# Fitting a helical minibinder to an FrmR family regulator

A lone arginine, next to last in the target's chain, stands at one edge of a mostly helical site, where leucine, isoleucine, valine and alanine mix with scattered polar and charged residues. The target is a DNA-binding transcriptional regulator of the FrmR family from Actinomycetes, possibly a single domain of it.

Target sequence: MTEQPTTTDHADEHTTGHGYISAKDDYLKRLRRIEGQARGLQRMVEDEKYCIDILTQVSAMTKALQAVALGLLEDHISHCVVDAAVAGGTEADAKIKEATDAIARLVRS

Starting minibinder, 84 residues: QEDAKESKKKTRKLKKKEIKLVDALLNAPDVGAGDEDGADADVELLKKIVAVIGLTDDEKIRKKLFKKWYKVIMKTMVKNQAAQ

Folding the sequences together gives this model.
């Protein structure tokens, strides 16, 4: 948000449609935790840990990434669909269809 | 490429049958059974909600359908992770 209330101090309505910007720091914190899980996985491989323990760690990391992806999608949907509902029309419908198709792919993977 | 002068999709008032469908969609379980068949049913529910949202300009109905869609999609993702 700009704080320049000078020349065009009435028209700062721009900057919608970025559904995850307000939670950026939270996402970066989660991703840094996942980075630490990846470093731990590297050490397990270097130390030749039991492969089932490694696979368990891989599964945990995969779930953590999926949770981040879900949060990003949720924020995108919440912001994108709200803006489109105000505008109406085919763009809103296309956005929710796009998100539905993305989830369908994720579920069938 | 005629401009999009007619690209606006015109929605309409829902018919009785479509209103019953809206009610059925809103009352459907948020998540189906916990197996693979349940996941397919959840995706089909999502697709049906998307299709009905495109038929109407009624903002109250669209908001209710979006809220249902949102709840279902989030629970579907969580259920899919738990089934791993």
């Amino acid at each position: 948000m700009t704080e320049q209330p000078t020349t065009t101090d009435h028209a700062d309505e721009h900057t919608t449609g970025h559904g995850y910007i307000s939670a950026k720091d939270d996402y970066l914190k989660r991703l840094r935790r996942i980075e630490g899980q990846a470093r731990g996985l590297q050490r397990m491989v270097e130390d030749e840990k039991y492969c089932i323990d490694i696979l368990t760690q891989v599964s945990a990391m995969t779930k953590a990434l999926q949770a981040v992806a879900l949060g990003l999608l949720e924020d995108h949907i919440s912001h994108c669909v709200v803006d489109a509902a105000v505008a109406g029309g085919t763009e809103a419908d296309a956005k929710i269809k796009e998100a539905t198709d993305a989830i369908a792919r994720l579920v069938r993977s | 490429q005629e401009d999009a002068k007619e690209s606006k999709k015109k929605t309409r008032k829902l018919k009785k049958k479509e209103i019953k469908l809206v009610d059925a969609l809103l009352n459907a379980p948020d998540v189906g059974a916990g197996d693979e068949d349940g996941a397919d049913a959840d995706v089909e529910l999502l697709k049906k909600i998307v299709a009905v949202i495109g038929l109407t300009d009624d903002e109250k109905i669209r908001k209710k359908l979006f809220k249902k869609w949102y709840k279902v999609i989030m629970k579907t993702m969580v259920k899919n992770q738990a089934a791993q």

Every structure and binding outcome here is a computed prediction, not a measurement. Each candidate is made from the best design so far, called the current lead, and compared with it. We begin from a design that has no reliable modelled position on the target.

## 1. Candidate I73M/M74F

With I73M/M74F, predicted binding is weaker. Both replacements keep the binder's helix 3 hydrophobic while changing its surface shape. Neither design docks reliably, so contacts cannot explain the difference.

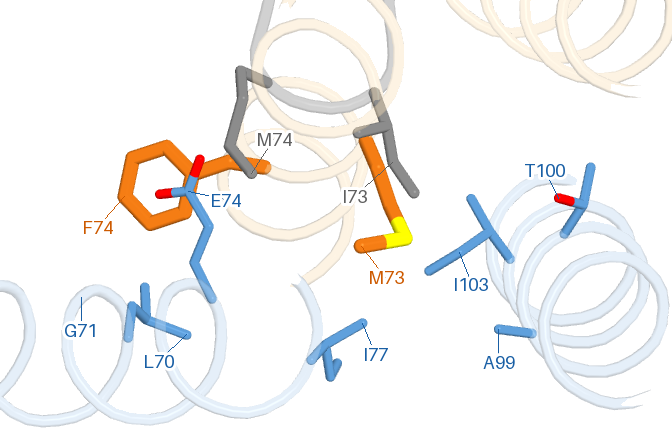
I73M/M74F near target Leu70, Glu74, Ile77 and Ile103, with old side chains gray, new ones orange and target residues blue. In every panel, a dashed line is a polar contact in that particular model; some don't hold up in repeat predictions, and the text doesn't count them.

## 2. Candidate V43A/R62D

V43A/R62D gives a predicted loss. It trims a hydrophobic side chain in binder helix 2 and reverses a charge in helix 3. There is still no dependable interface to interpret, and the starting design remains the current lead.

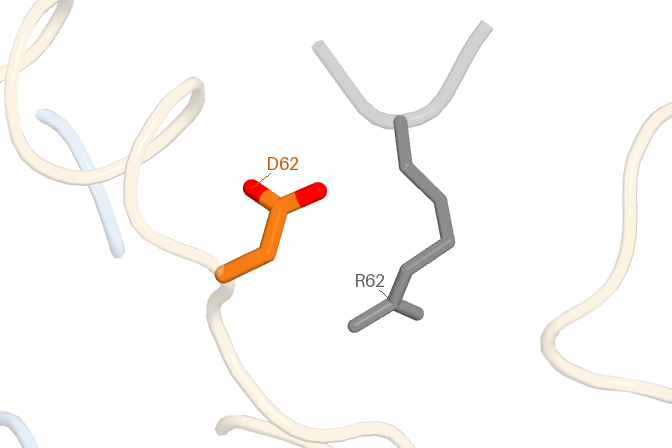
R62D, with the old binder laid onto the new pose and no target residue near enough to draw.

## 3. Candidate V50A/M77I

The modelled interaction gets much stronger with V50A/M77I, and the binder takes up a definite position. Its new Ile77, in helix 3, rests against target Leu70, Leu73 and Glu74, while Ala50, in helix 2, grazes target Ile96 and Thr100.

Branched isoleucine may fit the leucine patch well, and the small alanine may let the helices approach more closely, but the two effects cannot be separated. This candidate becomes the current lead.

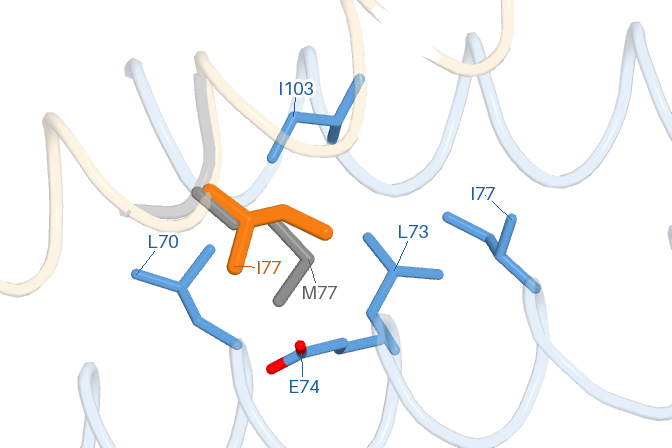
M77I beside target Leu70, Leu73 and Glu74, with the old binder laid onto the new pose.

## 4. Candidate A33S/W69F

A33S/W69F brings a large predicted loss, and the binder's placement becomes uncertain. In the current lead, loop residue Ala33 has no lasting contact with the target. Trp69, in helix 3, lies against target Ile77, Val81, Ile96 and Ala99 and hydrogen bonds to Thr100. Phenylalanine is smaller and lacks the indole NH, which makes W69F the likelier cause.

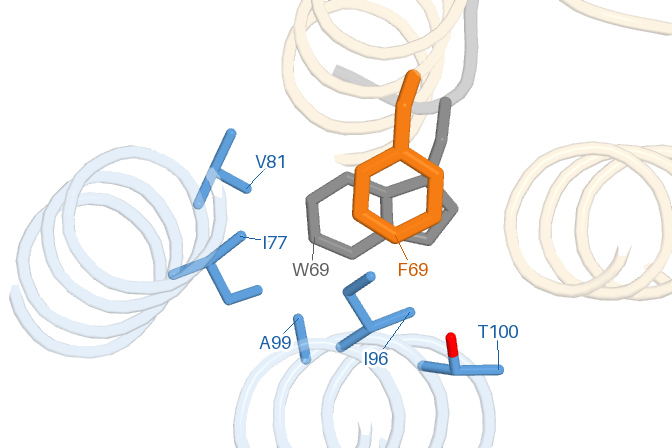
W69F among target Ile77, Val81, Ile96, Ala99 and Thr100.

## 5. Candidate K63L/W69S

For K63L/W69S, predicted binding is far weaker, with no trustworthy docking. Binder Lys63, in helix 3, has no regular partner to lose, so suspicion again falls on position 69. Serine can form hydrogen bonds, but it cannot cover the hydrophobic surface that tryptophan spans.

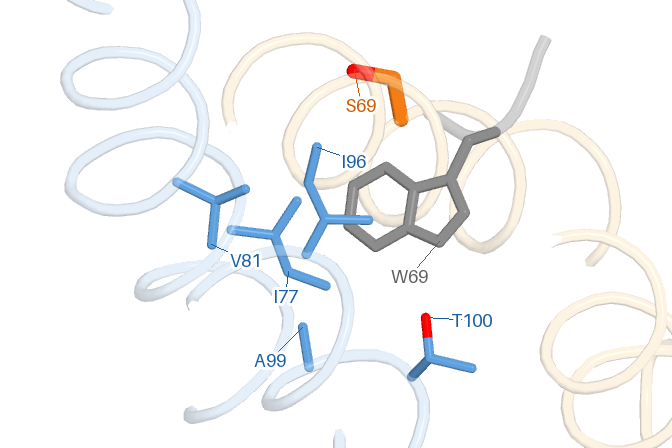
W69S laid onto the earlier pose, near target Ile77, Val81, Ile96 and Thr100.

## 6. Candidate A39L/F66V

A39L/F66V weakens the modelled interaction. In binder helix 2, Leu39 presses on target Val107, which alanine only brushes. In helix 3, however, Phe66 covers target Val82, Ala85 and Ile96, whereas valine just reaches Ile96. Losing the ring probably costs more than the leucine adds.

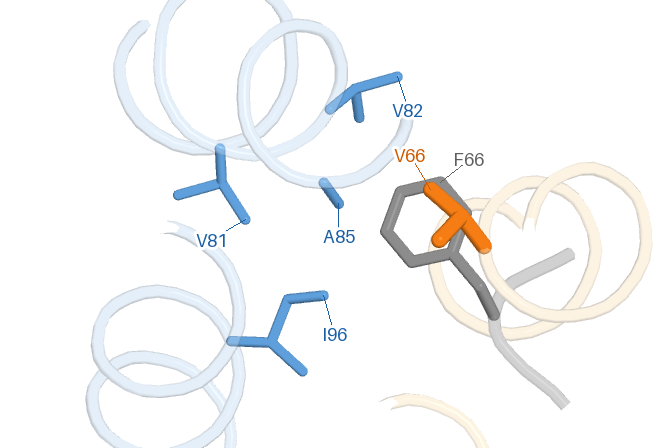
F66V facing target Val81, Val82, Ala85 and Ile96.

## 7. Candidate R62Y/T76M

R62Y/T76M produces a large predicted loss and leaves the binder without a settled position. In helix 3 of the current lead, Arg62 forms a salt bridge with target Asp93, and Thr76 sits against target Ile103. Tyrosine cannot supply the positive charge, and the longer methionine may fit differently. Either could be responsible.

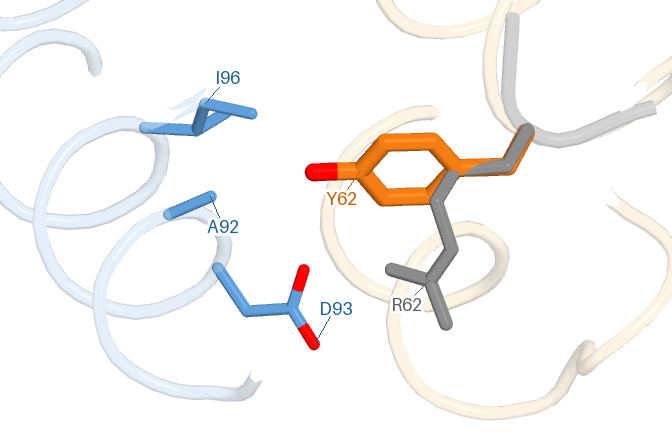
R62Y laid onto the earlier pose, near target Ala92, Asp93 and Ile96.

## 8. Candidate K63R/Q81M

After K63R/Q81M, predicted binding is essentially unchanged. In binder helix 3, position 63 stays positive and still has no steady partner, while Met81 leans on target Leu70 as glutamine does. These similar contacts fit the neutral result, and neither replacement is kept.

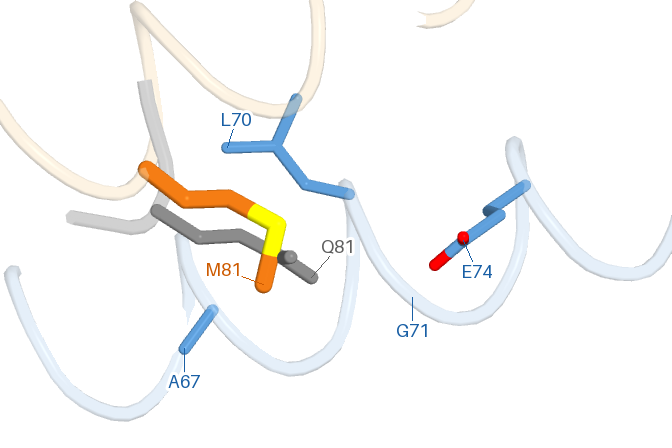
Q81M near target Ala67, Leu70, Gly71 and Glu74.

## 9. Candidate I77F/Q84W

With I77F/Q84W, the modelled interaction gets much weaker. Binder Phe77 keeps target Leu70 but exchanges Leu73 and Glu74 for Ala69, Ile103 and Leu106. At the binder's tail, Trp84 meets target Thr62 and Gln66, where glutamine meets Lys63. Binder Tyr70 also loses target Val82, suggesting that the added bulk displaces helix 3.

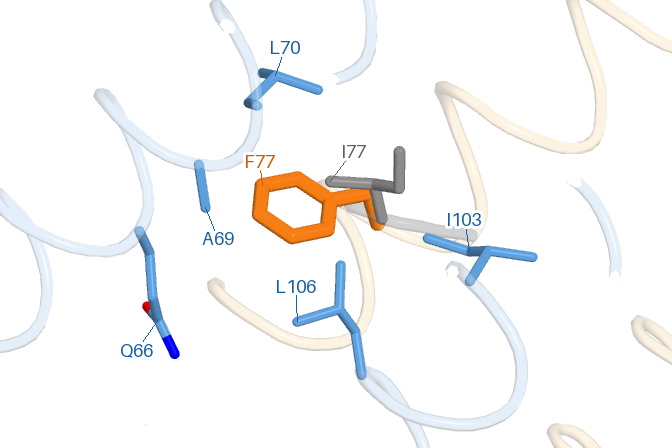
I77F near target Ala69, Leu70, Ile103 and Leu106, with the old binder laid onto the new pose.

## 10. Candidate L46S/I77L

L46S/I77L makes predicted binding far weaker, and no convincing complex emerges. Binder Leu46, in helix 2, only skims target Thr100 and Ile103, though a polar serine there might disturb the binder's own packing. Leucine at 77 alters the branching presented to target Leu70, Leu73 and Glu74. This pair alone cannot tell us which matters.

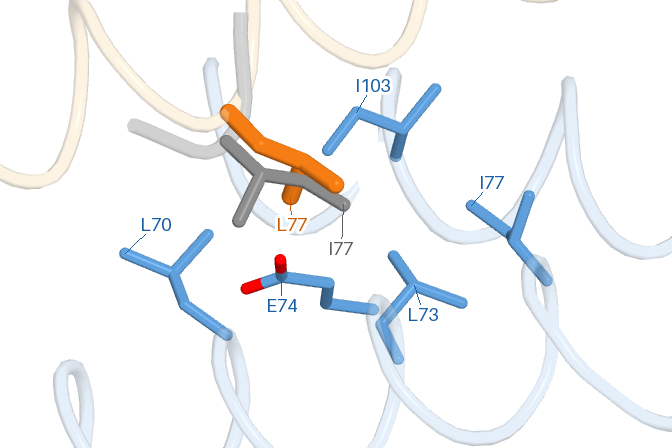
I77L beside target Leu70, Leu73, Glu74 and Ile103.

## 11. Candidate K67S/I77Y

The result of K67S/I77Y is a large predicted loss, again without reliable docking. Binder Lys67, in helix 3, makes no consistent target contact. The more plausible culprit is Tyr77, which brings a broad ring and a hydroxyl to the spot where compact isoleucine meets target Leu70 and Leu73.

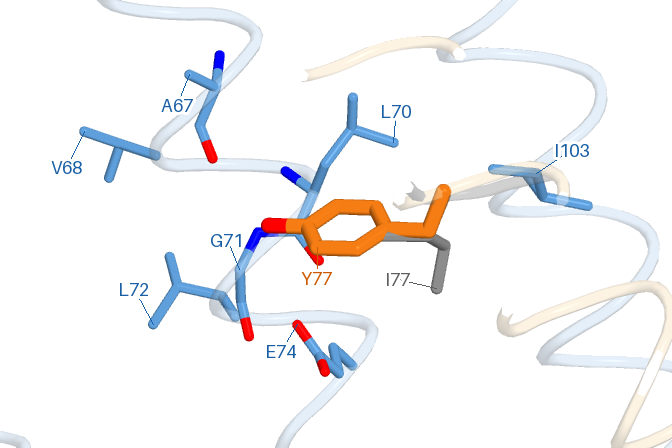
I77Y laid onto the earlier pose, near target Leu70, Gly71 and Glu74.

## 12. Candidate K47E/G54K

K47E/G54K yields a predicted gain. In binder helix 2, Lys47 hardly reaches target Thr100, whereas Glu47 lies against it and forms a salt bridge with target Arg108. Lys54 settles against target Asp93, which glycine scarcely contacts.

Each new side chain meets an opposite charge, so better electrostatic matching is a reasonable explanation, although Lys54 shows no salt bridge. Both replacements enter the current lead.

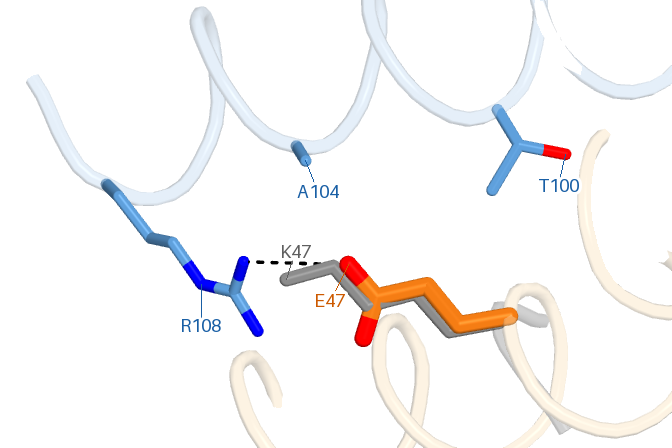
K47E beside target Thr100, Ala104 and Arg108.

## 13. Candidate F66M/M74Y

With F66M/M74Y, predicted binding is much weaker. Binder Met66 keeps target Ala85 and Ile96 but loses Val82, and Tyr74 keeps target Glu74 but loses Ile77. Binder Glu47, Tyr70 and Thr76 also slip away from target Thr100, Val82 and Ile103, respectively. Moving a ring from one place on helix 3 to another appears to loosen the wider interface.

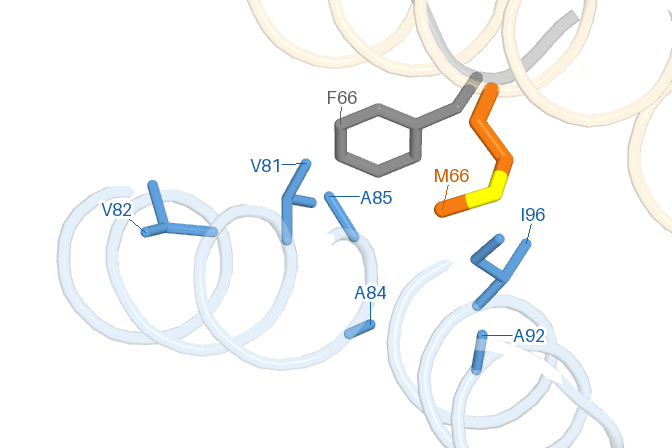
F66M facing target Val81, Val82, Ala85 and Ile96.

## 14. Candidate L46M/I77V

L46M/I77V sharply weakens the modelled interaction. Binder Met46 engages target Ile103 more fully than leucine does, but Val77 retains only target Leu70, giving up Leu73 and Glu74. Valine may be too short for this patch, though an effect of Met46 cannot be excluded.

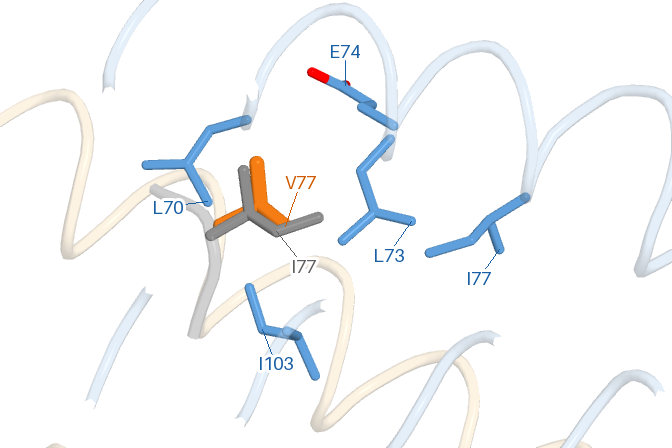
I77V beside target Leu70, Leu73 and Glu74.

## 15. Candidate V78R/N80L

For V78R/N80L, predicted binding is stronger. Near the end of binder helix 3, Val78 has no stable target contact, whereas Arg78 reaches a salt bridge with target Glu74. Asn80 only brushes target Leu70 and Val107, while Leu80 sits firmly against Leu70. Binder Ala39 also closes onto target Val107.

The new charge pair and the added hydrophobic cover may both contribute, and both replacements are carried forward in the current lead.

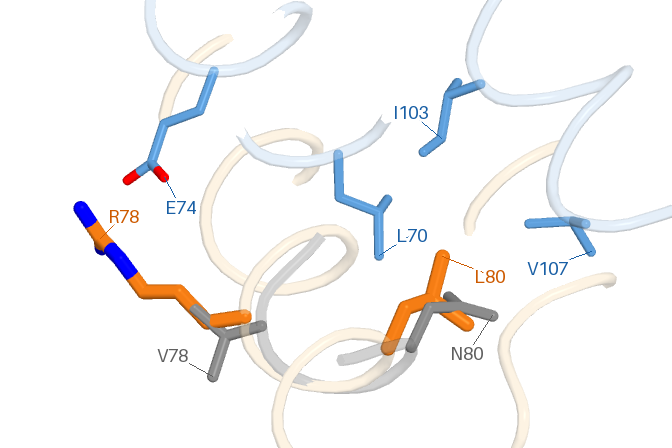
V78R/N80L near target Leu70, Glu74, Ile103 and Val107.

## 16. Candidate A39I/E47D

A39I/E47D leaves the modelled interaction about level. Binder Ile39 meets target Val107 as alanine does. The shorter Asp47 loses target Thr100 and Arg108 and lies near the like charge of Asp101. Binder Asp40 also loses its bridge to Arg108, and binder Ile77 leaves target Leu70, while Leu80 gains target Ile103 and Val107. The contacts do not readily explain why this costs so little. The current lead stands.

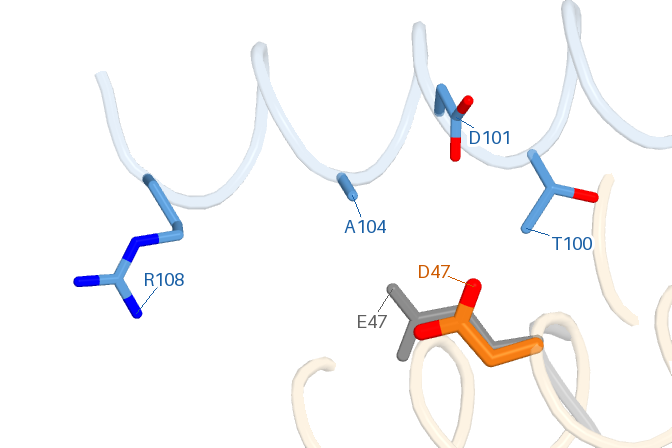
E47D near target Thr100, Asp101, Ala104 and Arg108.

## 17. Candidate W69S/I77M

W69S/I77M causes a large predicted loss, and the docking becomes unreliable. It removes the binder's tryptophan, with its broad packing and hydrogen bond to target Thr100, and restores the starting methionine at 77. Both may hurt, and the salt bridges added to the binder evidently cannot compensate.

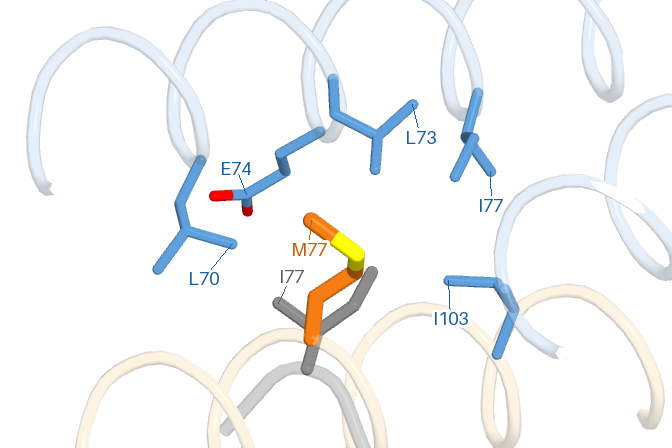
I77M beside target Leu70, Leu73, Glu74 and Ile103.

## 18. Candidate V43F/F66L

With V43F/F66L, the modelled interaction gets weaker. Val43, in binder helix 2, contacts target Ala104, Val107 and Arg108, and phenylalanine trades Arg108 for Ile103. Binder Leu66 misses target Val82, just as valine and methionine do.

Elsewhere, binder Ile53 gains target Ile96, and binder Ile77 and Leu80 gain target Ile103. Binder Ala39, Asp40 and Glu47, however, lose target Val107, Arg108 and Thr100, respectively, which suggests that helix 2 shifts.

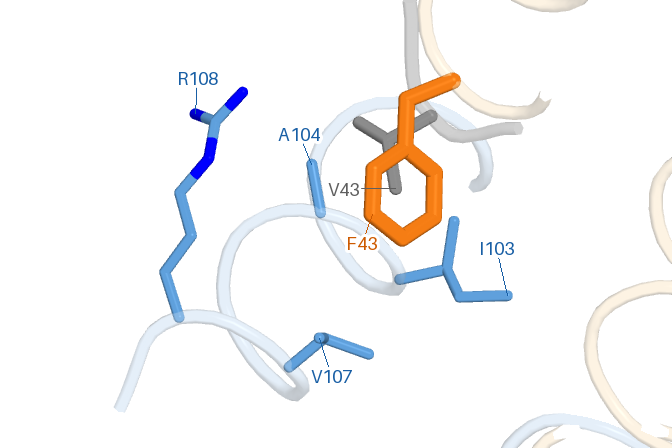
V43F facing target Ile103, Ala104, Val107 and Arg108.

## 19. Candidate T76K/I77L

T76K/I77L makes little difference to predicted binding and is not kept. Binder Lys76 contacts target Ile103 more closely than threonine does. Leu77 holds target Leu73 and Glu74 while exchanging Leu70 for Ile103. Binder Leu80 also gains Ile103, but Ala39 and Asp40 lose target Val107 and Arg108.

Leucine is therefore tolerated at 77 in this setting, which points toward L46S as the problem in candidate 10.

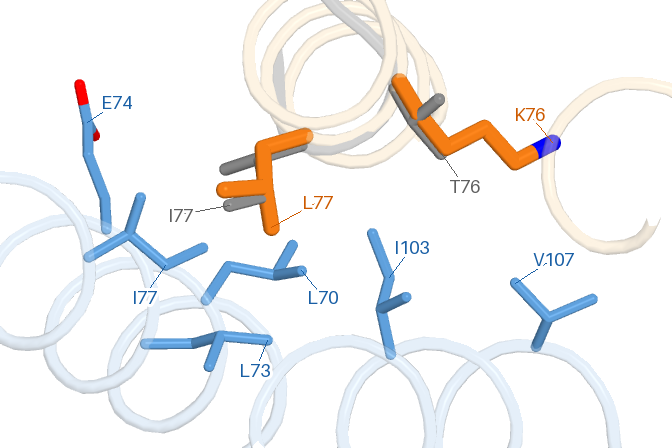
T76K/I77L near target Leu70, Leu73, Glu74 and Ile103.

## What this target wants from a binder

The best design overall is candidate 15, which carries K47E/V50A/G54K/M77I/V78R/N80L. Its predicted binding is far stronger than the starting design's, and its interface is modelled with confidence.

Final sequence: QEDAKESKKKTRKLKKKEIKLVDALLNAPDVGAGDEDGADADVELLEKIAAVIKLTDDEKIRKKLFKKWYKVIMKTIRKLQAAQ

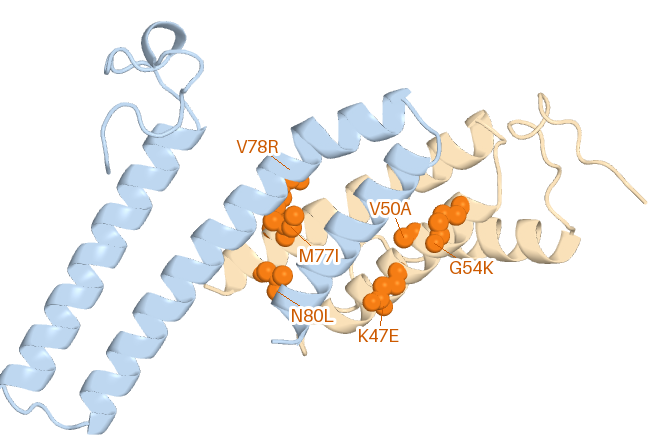
The final complex, with the target pale blue, the binder pale orange and side chains that differ from the start as orange spheres.

The predictions favor a hydrophobic face on binder helix 3. Trp69 spans target Ile77, Val81, Ile96 and Ala99 and hydrogen bonds to Thr100, while Phe66 covers target Val82, Ala85 and Ile96. Binder Tyr70, Ile73 and Met74 gather around target Ile77. Binder position 77 suits isoleucine, or leucine in some settings, and Leu80 adds cover over target Leu70. On helix 2, the favored design keeps Val43 and Ala50 compact and Leu46 hydrophobic.

Around this core, the predictions favor complementary charges: binder Asp40 and Glu47 toward target Arg108, Lys54 and Arg62 toward target Asp93, and Arg78 toward target Glu74.

They disfavor smaller side chains at binder positions 66 and 69, rings at 74 and 77, valine or methionine at 77, and loss of the positive charge at 62. Because the replacements come in pairs, each of these preferences remains an inference.